The target was a YfiR family protein from Sphaerotilaceae.

Target sequence: MSAWLRLILFSTLLWGGDRVWAQAVPEYTMKATYLYNFMVFAQWPAPEPGEPLNLCVLGSDPFGSALDGLQGKPVNGRRLQVQRLRGYAGVRRCHLLFIAEGEIPNLSLIHSALGEAPVLTVADTPAPGLGIVLAVEGKRLVFDVSLSRVKRSGVELSSKVLQLARSTQ

Starting antibody Fv, with VH and VL each numbered sequentially: VH: QVQLVQSGAEVKKPGASVKVSCKASGYASTQYYSHWVRQAPGQGLEWMGRIDTKSGDTKYAPRLQDRVTMTRDTSTSTVYMELSSLRSEDTAVYYCARGITADAVRYWGQGTTVTVSS VL: DVVMTQSPLSLPVTLGQPASISCKSSQSVEDDDGITYLHWFQQRPGQSPRRLIYKVSLRSSGVPDRFSGSGSGTDFTLKISRVEAEDVGVYYCMQTLQEPHTFGQGTRLEIK

Here is the predicted structure of the unmutated complex.
């Protein structure tokens, strides 16, 4: 069973032609959908019903309007709030932190700024110390999960997400 | 502000068991990993083990694993440490401590004195 | 088990003077992601331990900035820039990379 079919089912209920469905969705629109689903299938310690879930971008924003489409979407009784960070102030308030490629060399500083805050870190550039790494294989969007990094962050990912991962380590 | 409250002092004979409780409140209840650390009189700190209060999973120090049991009651945010086959060298103050993850030891209880004497 | 060795074990200091405590681990306490799990605790007379510093250099909430931590590899240092009377007590380093977690022997800080 191809990862392509699982991606389509993960994002939508409809089967379509691979070329039409996959090519009609820009890369960062698909990645934004994955970030949303990671938040739907994650749990943070000390859940506070009704307070926003913060989806943050650190560095140069590659999503643009694709993230704006997520603003206010429901996540398990809470509302998603998009935050575009210019520096490390505020990273501890994030629930999911997308780290743009230009900030990957600064991961040690980012980890220091995070301290013990339970934040799920995501990037599309591989590096050690990330919770989830998105990648494109051919025409498919895939992702790898570091189970040890996610566990050490205090965030819990559903087995549903883990089953869809290309690798879990 | 007190967030981890332990049960009171105990006096035991050699060979008996002791069960110490630790109740979390406020922000401490969100710190899901509970550790136990003991301190013999005039001595340093010894980590005894920890429990993940969400799953119930435990890890014990190898020196104690045959005698220590940790359990939790999620409805009351309380953890328990039971040490069996007590010896005089088990005389110590027993602390509970908590953190978000297994590597974090952040909030500490007031300590429970356990005295083992014949 | 990772052995943590502190020096000195007894540290008399004049009020207002700096203090420095060394902690050495028997092996690296850094994980594959470059994060070092070395922490410092203070135990005042008659009290429970209190975390001062975590992950080498990060100060816990409410800890005065006269406390600082540094180090890398297996060698770590806690510094107090100006010792105050309230700093009397025993200081412990701790590693939490590996279970069993292990403490140093403690350093007793006293005012001369």
């Amino acid at each position: 069973m191809s990862a392509w079919l699982r991606l389509i089912l993960f994002s939508t209920l409809l089967w379509g032609g691979d070329r039409v469905w996959a090519q009609a969705v820009p890369e960062y629109t698909m990645k934004a959908t994955y970030l949303y689903n990671f938040m739907v299938f994650a749990q943070w310690p000390a859940p506070e019903p009704g307070e926003p879930l913060n989806l943050c971008v650190l560095g140069s924003d590659p999503f643009g309007s694709a993230l704006d489409g997520l603003q206010g979407k429901p996540v398990n009784g809470r509302r998603l709030q998009v935050q575009r960070l210019r520096g490390y102030a505020g990273v501890r308030r994030c629930h999911l932190l997308f780290i743009a490629e230009g900030e990957i060399p600064n991961l040690s500083l980012i980890h220091s700024a995070l301290g013990e805050a339970p934040v799920l870190t995501v990037a599309d550039t591989p590096a050690p110390g990330l919770g989830i790494v998105l990648a494109v294989e051919g025409k498919r969007l895939v992702f790898d999960v570091s189970l040890s990094r996610v566990k050490r962050s205090g965030v819990e990912l559903s087995s549903k997400v883990l089953q869809l991962a290309r690798s879990t380590q | 502000q007190v967030q981890l409250v332990q049960s009171g002092a105990e006096v035991k004979k050699p060979g008996a068991s002791v069960k110490v409780s630790c109740k979390a409140s406020g922000y401490a209840s969100t710190q899901y990993y509970s550790h136990w650390v003991r301190q013999a009189p005039g001595q340093g700190l010894e980590w005894m083990g920890r429990i993940d209060t969400k799953s119930g999973d435990t890890k014990y120090a190898p020196r104690l694993q045959d005698r220590v049991t940790m359990t939790r009651d999620t409805s009351t945010s309380t953890v328990y440490m039971e040490l069996s086959s007590l010896r005089s060298e088990d005389t110590a103050v027993y602390y509970c401590a908590r953190g978000i993850t297994a590597d974090a030891v952040r909030y500490w209880g007031q300590g429970t004195t356990v005295t083992v004497s014949s | 088990d990772v052995v943590m060795t502190q020096s000195p074990l007894s540290l008399p200091v004049t009020l207002g003077q700096p203090a420095s405590i060394s902690c050495k681990s028997s092996q690296s306490v850094e994980d594959d992601d470059g994060i070092t799990y070395l922490h410092w605790f203070q135990q005042r007379p008659g009290q429970s331990p209190r975390r001062l510093i975590y992950k080498v250099s990060l100060r816990s909430s409410g800890v005065p900035d006269r406390f600082s931590g540094s180090g890398s590899g297996t060698d770590f240092t806690l510094k107090i820039s100006r010792v105050e009377a309230e700093d009397v007590g025993v200081y412990y380093c701790m590693q939490t990379l590996q279970e069993p977690h292990t403490f140093g022997q403690g350093t007793r800080l006293e005012i001369k």

All structures and outcomes here were computed, and none was confirmed by experiment.

## Round 1: VL L58H

The first substitution was VL L58H in CDR-L2, where the leucine only grazed target S112 and G115. According to the prediction, it made the binder far worse at holding the target, so the start remained the working design. The variant could not be placed reliably. Histidine's polar ring may have fitted poorly, but such light contacts did not explain so large a loss.

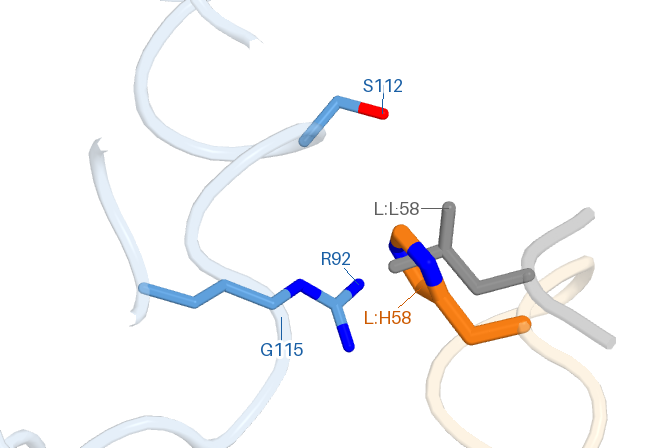
VL L58H near target R92, S112 and G115, with the old side chain gray, the new one orange and target residues blue. Here and below, any dashes link polar atoms that lie close in one sampled model; the text follows the consensus of the predictions, so the two can differ.

## Round 2: VL D33N

VL D33N changed a CDR-L1 aspartate that lay against target G129 and R149, hydrogen-bonding to the glycine backbone and forming a salt bridge with the arginine. With it included, the binder was expected to fall far short of the working design, and it was dropped. No dependable binding geometry emerged. Asparagine has nearly the shape of aspartate but is neutral, which suggested that the charge mattered.

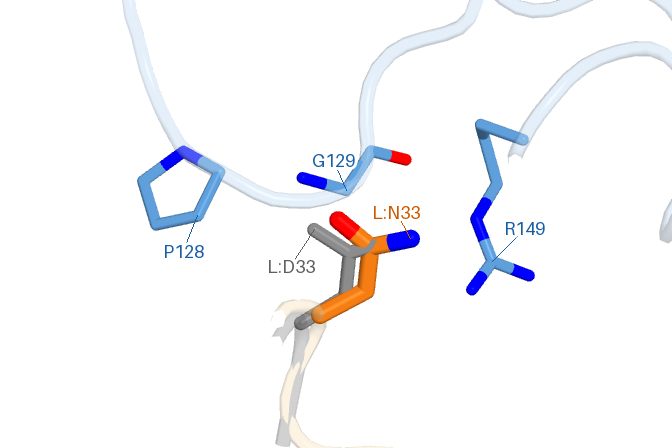
VL D33N overlaid on the earlier design's pose, with target P128, G129 and R149.

## Round 3: VH T101I

In CDR-H3, VH T101I replaced a threonine resting against target R152. Applied to this binder, it was predicted to be highly detrimental to binding and was not kept. The arrangement of the complex became uncertain. Both residues branch at the beta carbon, so the added bulk or the missing hydroxyl was the likelier cause.

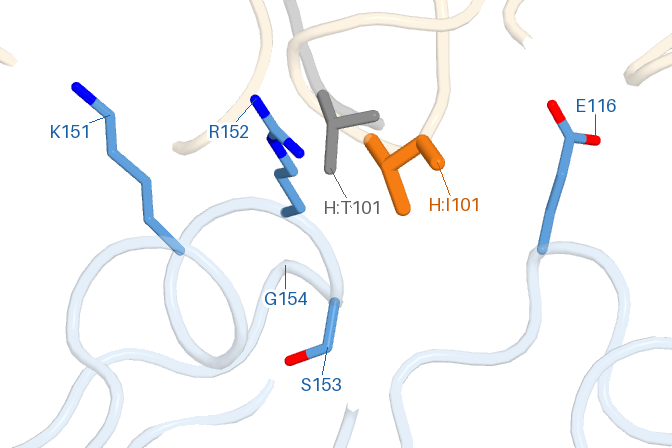
VH T101I with target E116, K151, R152, S153 and G154.

## Round 4: VL Y54T

VL Y54T shortened a framework tyrosine that leaned on target G115 and E116. Relative to the working design, it seemed in the model to strongly disfavor complex formation, and it was set aside. The new contacts could not be assigned with confidence. Threonine probably could not cover the surface that the broad aromatic ring had covered.

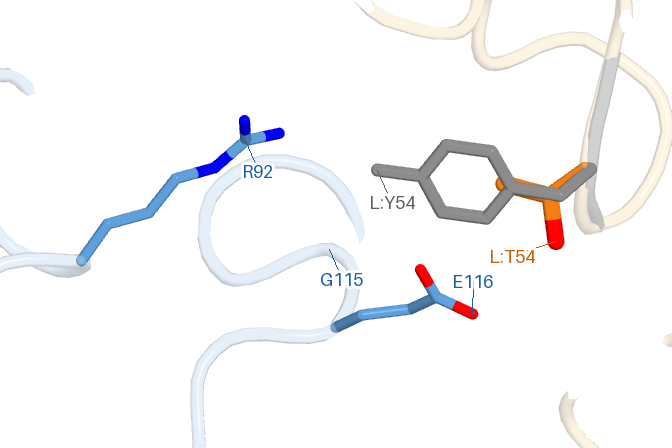
VL Y54T overlaid on the earlier design's pose, with target R92, G115 and E116.

## Round 5: VH T30W

VH T30W enlarged a CDR-H1 threonine that touched target A46. This was expected to strengthen the complex, and the variant became the working design. The tryptophan reached both A46 and P47 in that target loop, while VH I100 gained a contact with target P118. Aromatic rings sit well against proline, so broader nonpolar contact, here or at VH I100, may have supplied the gain.

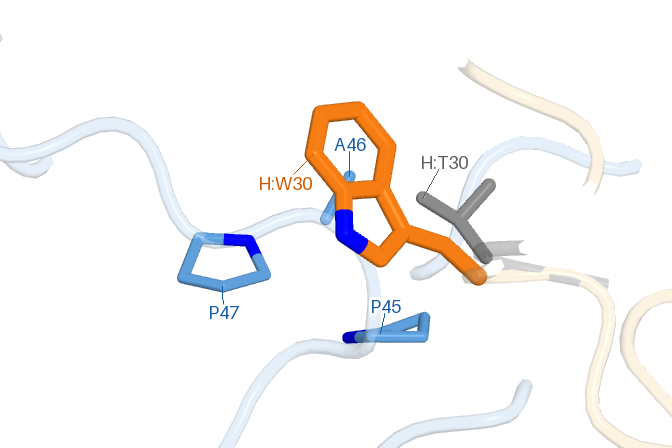
VH T30W with target P45, A46 and P47.

## Round 6: VL D31E

VL D31E lengthened a CDR-L1 aspartate that now formed salt bridges with target R149 and R152 and also lay against the latter. As far as predicted binding went, the substitution was detrimental, and aspartate stayed. Glutamate kept only the bridge to target R152, and VL D33 lost its hydrogen bond to target G129. Since the charge was unchanged, the extra methylene may have placed the carboxylate awkwardly and disturbed the loop.

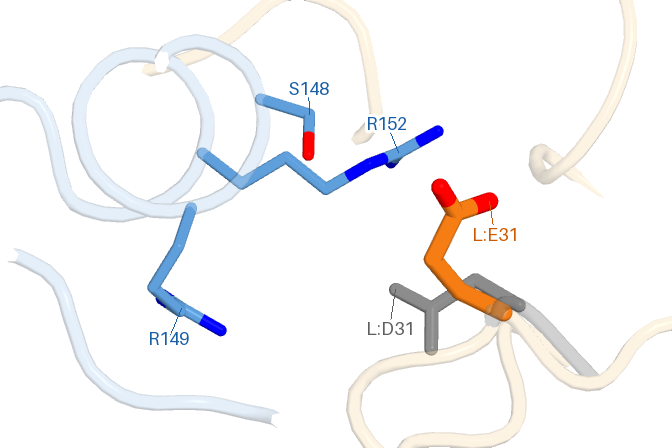
VL D31E with target S148, R149 and R152.

## Round 7: VH Y32R

VH Y32R replaced a CDR-H1 tyrosine that sat against target P45. By the prediction, it made the binder better at holding the target, and it joined VH T30W in the working design. Arginine traded the proline contact for a salt bridge with target E156, already a partner of VH K54. That lysine also gained a hydrogen bond to target Q43. These polar interactions plausibly outweighed the lost packing.

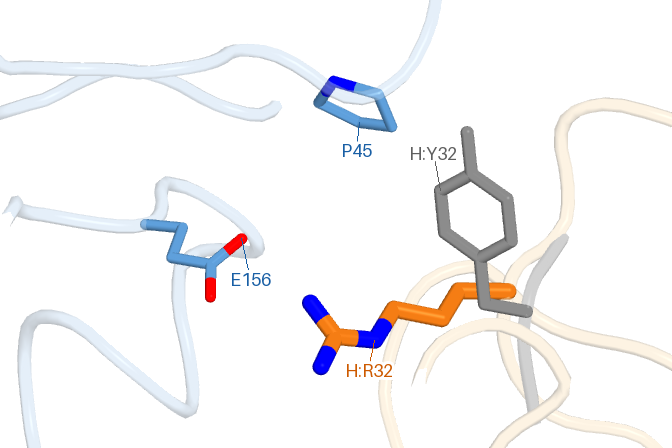
VH Y32R with target P45 and E156.

## Round 8: VH W30F/Y33Q and VL Y37W

This round combined VH W30F/Y33Q with VL Y37W. VH W30 had covered target A46 and P47, and VH Y33 had brushed target K151. VL Y37 had hydrogen-bonded to target R149 and rested on R152. With all three included, the binder was predicted to badly underperform the working design, and none was kept. No reliable pose was found. Losing the VL Y37 hydroxyl while adding bulk beside the arginines was one possible cause, but no substitution could be singled out.

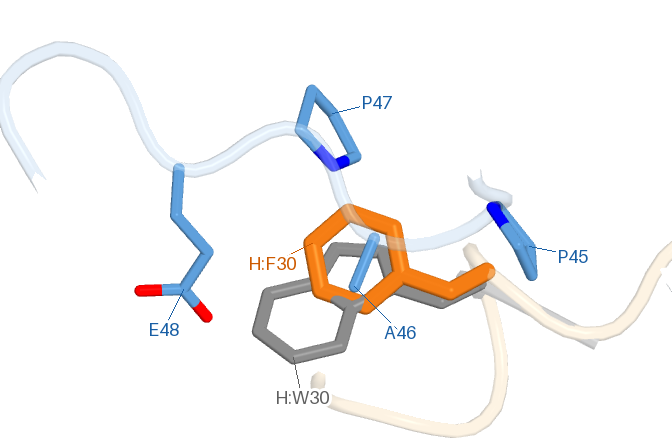
VH W30F overlaid on the earlier design's pose, with target P45, A46, P47 and E48.

## Round 9: VL D32L/Y54D/L58I

VL D32L/Y54D/L58I changed an aspartate that skimmed target P128, the tyrosine on target G115 and E116, and a leucine now seated against target S112. Applied together, they were predicted to be very detrimental to binding and were discarded. The model gave no trustworthy placement. VL Y54D was a reasonable suspect, since it removed the ring, as in round 4, and put a negative charge near target E116. The other two could also have contributed.

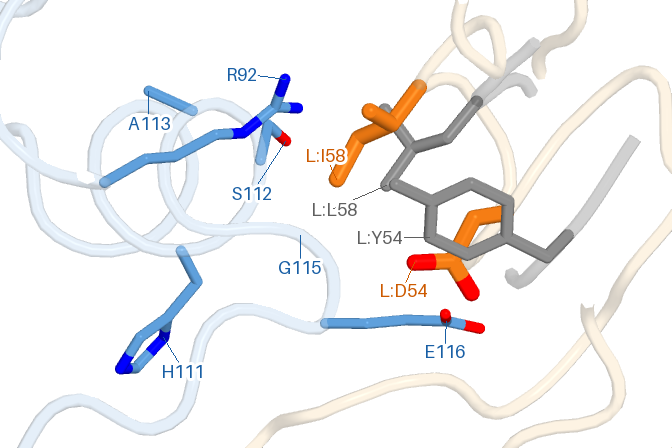
VL Y54D/L58I with target R92, H111, S112, A113, G115 and E116.

## Round 10: VH I100L

VH I100L altered a CDR-H3 isoleucine in contact with target P45 and P118. Relative to the working design, it seemed to leave modelled complex formation about the same, so isoleucine stayed. Leucine touched the same prolines, suggesting that this nonpolar patch accepted either branching pattern.

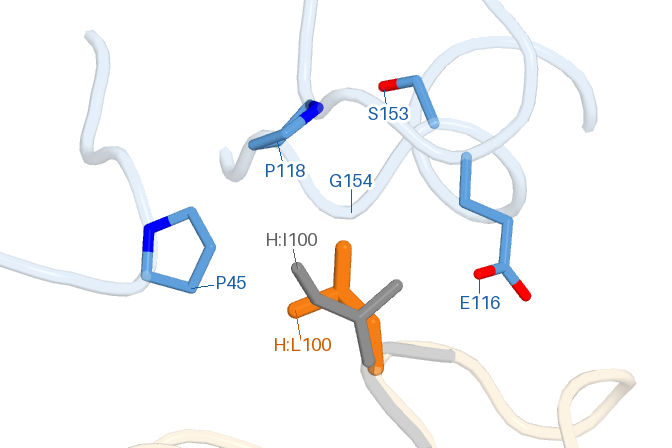
VH I100L with target P45, E116, P118, S153 and G154.

## Round 11: VH I100L/A104L and VL D31A

Next came VH I100L/A104L with VL D31A. VH I100 had lain on target P45 and P118, VH A104 had just reached target E116, and VL D31 had formed salt bridges with target R149 and R152. The set was expected to strengthen the complex, and all three entered the working design.

Both leucines kept their predecessors' contacts. VL A31 only grazed target R152, and VL D33 lost its hydrogen bond and packing with target G129, so the contacts did not explain the gain. VH I100L had been neutral alone, which pointed to the other two substitutions or to the combination. The result also suggested that lost contacts were not the whole explanation in round 6.

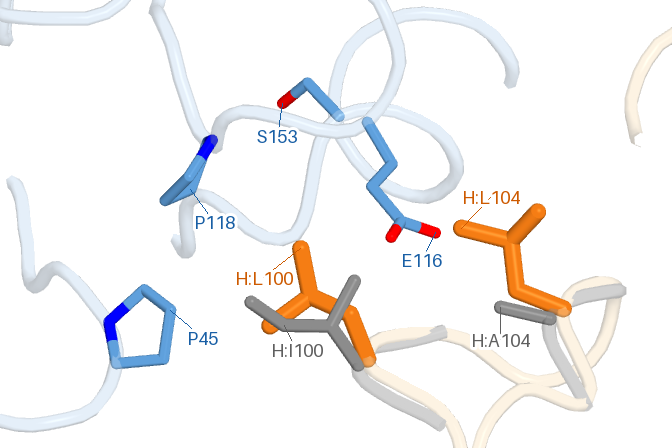
VH I100L/A104L with target P45, E116, P118 and S153.

## Round 12: VH W30T

VH W30T restored the starting residue where tryptophan now touched only target A46. This was expected to leave the complex essentially unchanged, and the working design kept tryptophan. Threonine made the same contact. The large ring's earlier advantage may have faded once it no longer reached target P47, a reminder that a substitution's value can depend on the surrounding sequence.

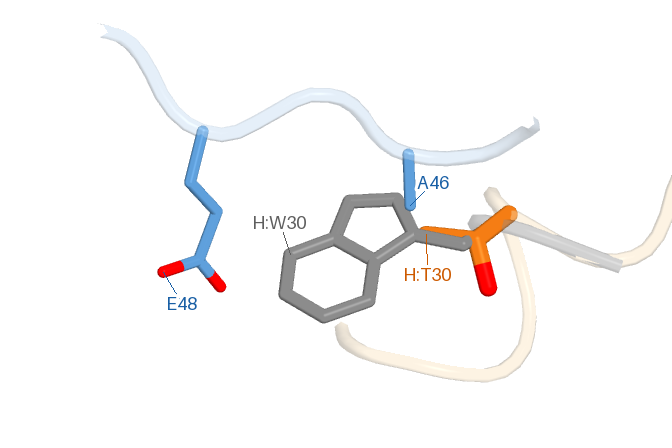
VH W30T with target A46 and E48.

## Round 13: VH D103Q/V105I and VL I35F

VH D103Q/V105I was paired with VL I35F. VH D103 had formed a salt bridge with target R152, VH V105 had no lasting target contact, and VL I35 had touched target H111. For predicted binding, the combination was detrimental, and it was not adopted.

VH Q103 lay against target R152 without the bridge, VH I105 still made no stable contact, and VL F35 reached target H111 and R149. Elsewhere, VH R106 lost its packing against target E116. The missing charge pair was a plausible cause, though it was not tested alone.

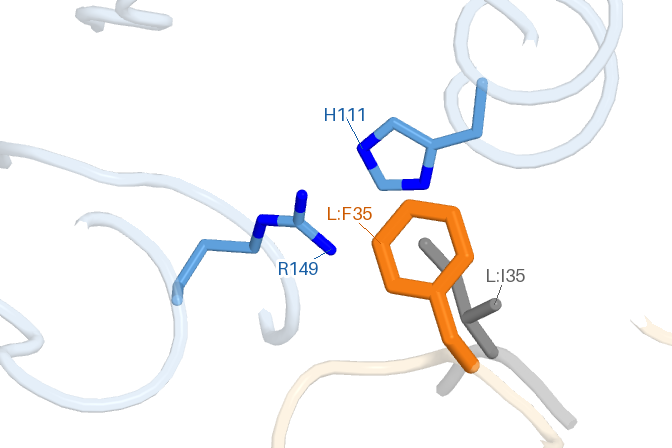
VL I35F with target H111 and R149.

## Round 14: VH L100Y and VL Y37V/Y54F

VH L100Y was combined with VL Y37V/Y54F. VH L100 had contacted target P45 and P118, VL Y37 target R152, and VL Y54 target G115 and E116. According to the prediction, the set made the binder much worse at holding the target, and the working design stood.

VH Y100 kept only target P45, VL V37 had no persistent contact, and VL F54 preserved both of the tyrosine's contacts. Lost packing at the first two positions seemed the likelier cause, although the three effects could not be separated.

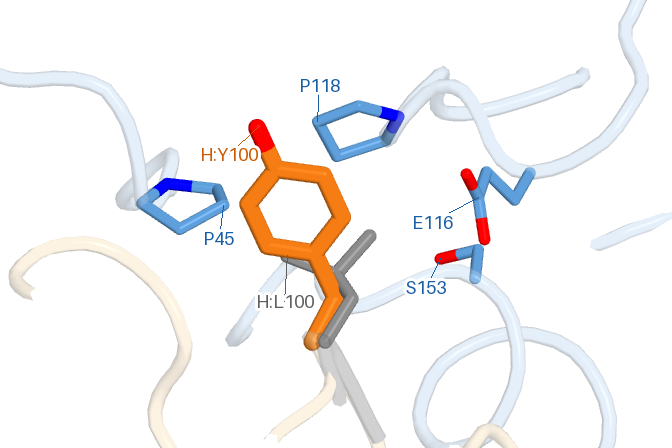
VH L100Y with target P45, E116, P118 and S153.

## The resulting design

The best design was that of round 11, carrying VH T30W/Y32R/I100L/A104L and VL D31A. It was predicted to bind far better than the start, with a confidently modelled interface.

Final sequence: VH: QVQLVQSGAEVKKPGASVKVSCKASGYASWQRYSHWVRQAPGQGLEWMGRIDTKSGDTKYAPRLQDRVTMTRDTSTSTVYMELSSLRSEDTAVYYCARGLTADLVRYWGQGTTVTVSS VL: DVVMTQSPLSLPVTLGQPASISCKSSQSVEADDGITYLHWFQQRPGQSPRRLIYKVSLRSSGVPDRFSGSGSGTDFTLKISRVEAEDVGVYYCMQTLQEPHTFGQGTRLEIK

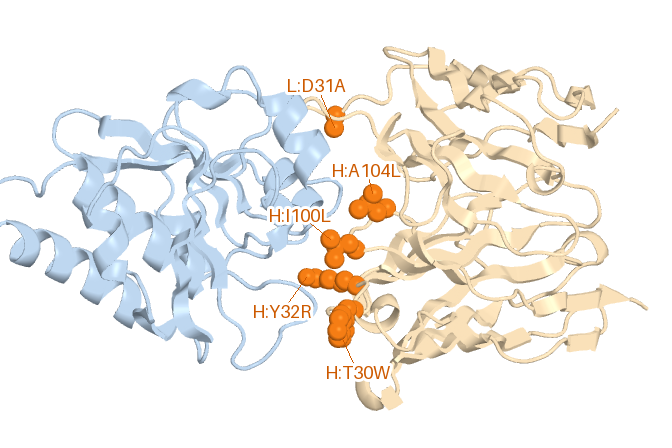
The whole final complex, with the target pale blue, the binder pale orange and side chains that differ from the start as orange spheres.

## What the target wants

The predictions favored complementary charges at three sites. Acidic VL D33 and VH D103 faced target R149 and R152, basic VH R32 and VH K54 faced target E156, and VL R51 and VH R106 paired with target E116. Not every salt bridge was needed, since the best design had alanine at VL 31.

Around these charges, they favored leucine or isoleucine at VH 100 against target P45 and P118, the small, polar VH T101 beside target R152, an aromatic ring at VL 54 over target G115 and E116, and leucine at VL 58. Tyrosine at VL 37 also looked worth keeping, though it was only changed in combinations. Tryptophan at VH 30 helped early but was later dispensable.

The single changes they argued against were neutralizing VL D33, lengthening the acid at VL 31, enlarging VH T101 to isoleucine, removing the ring of VL Y54 and placing histidine at VL 58.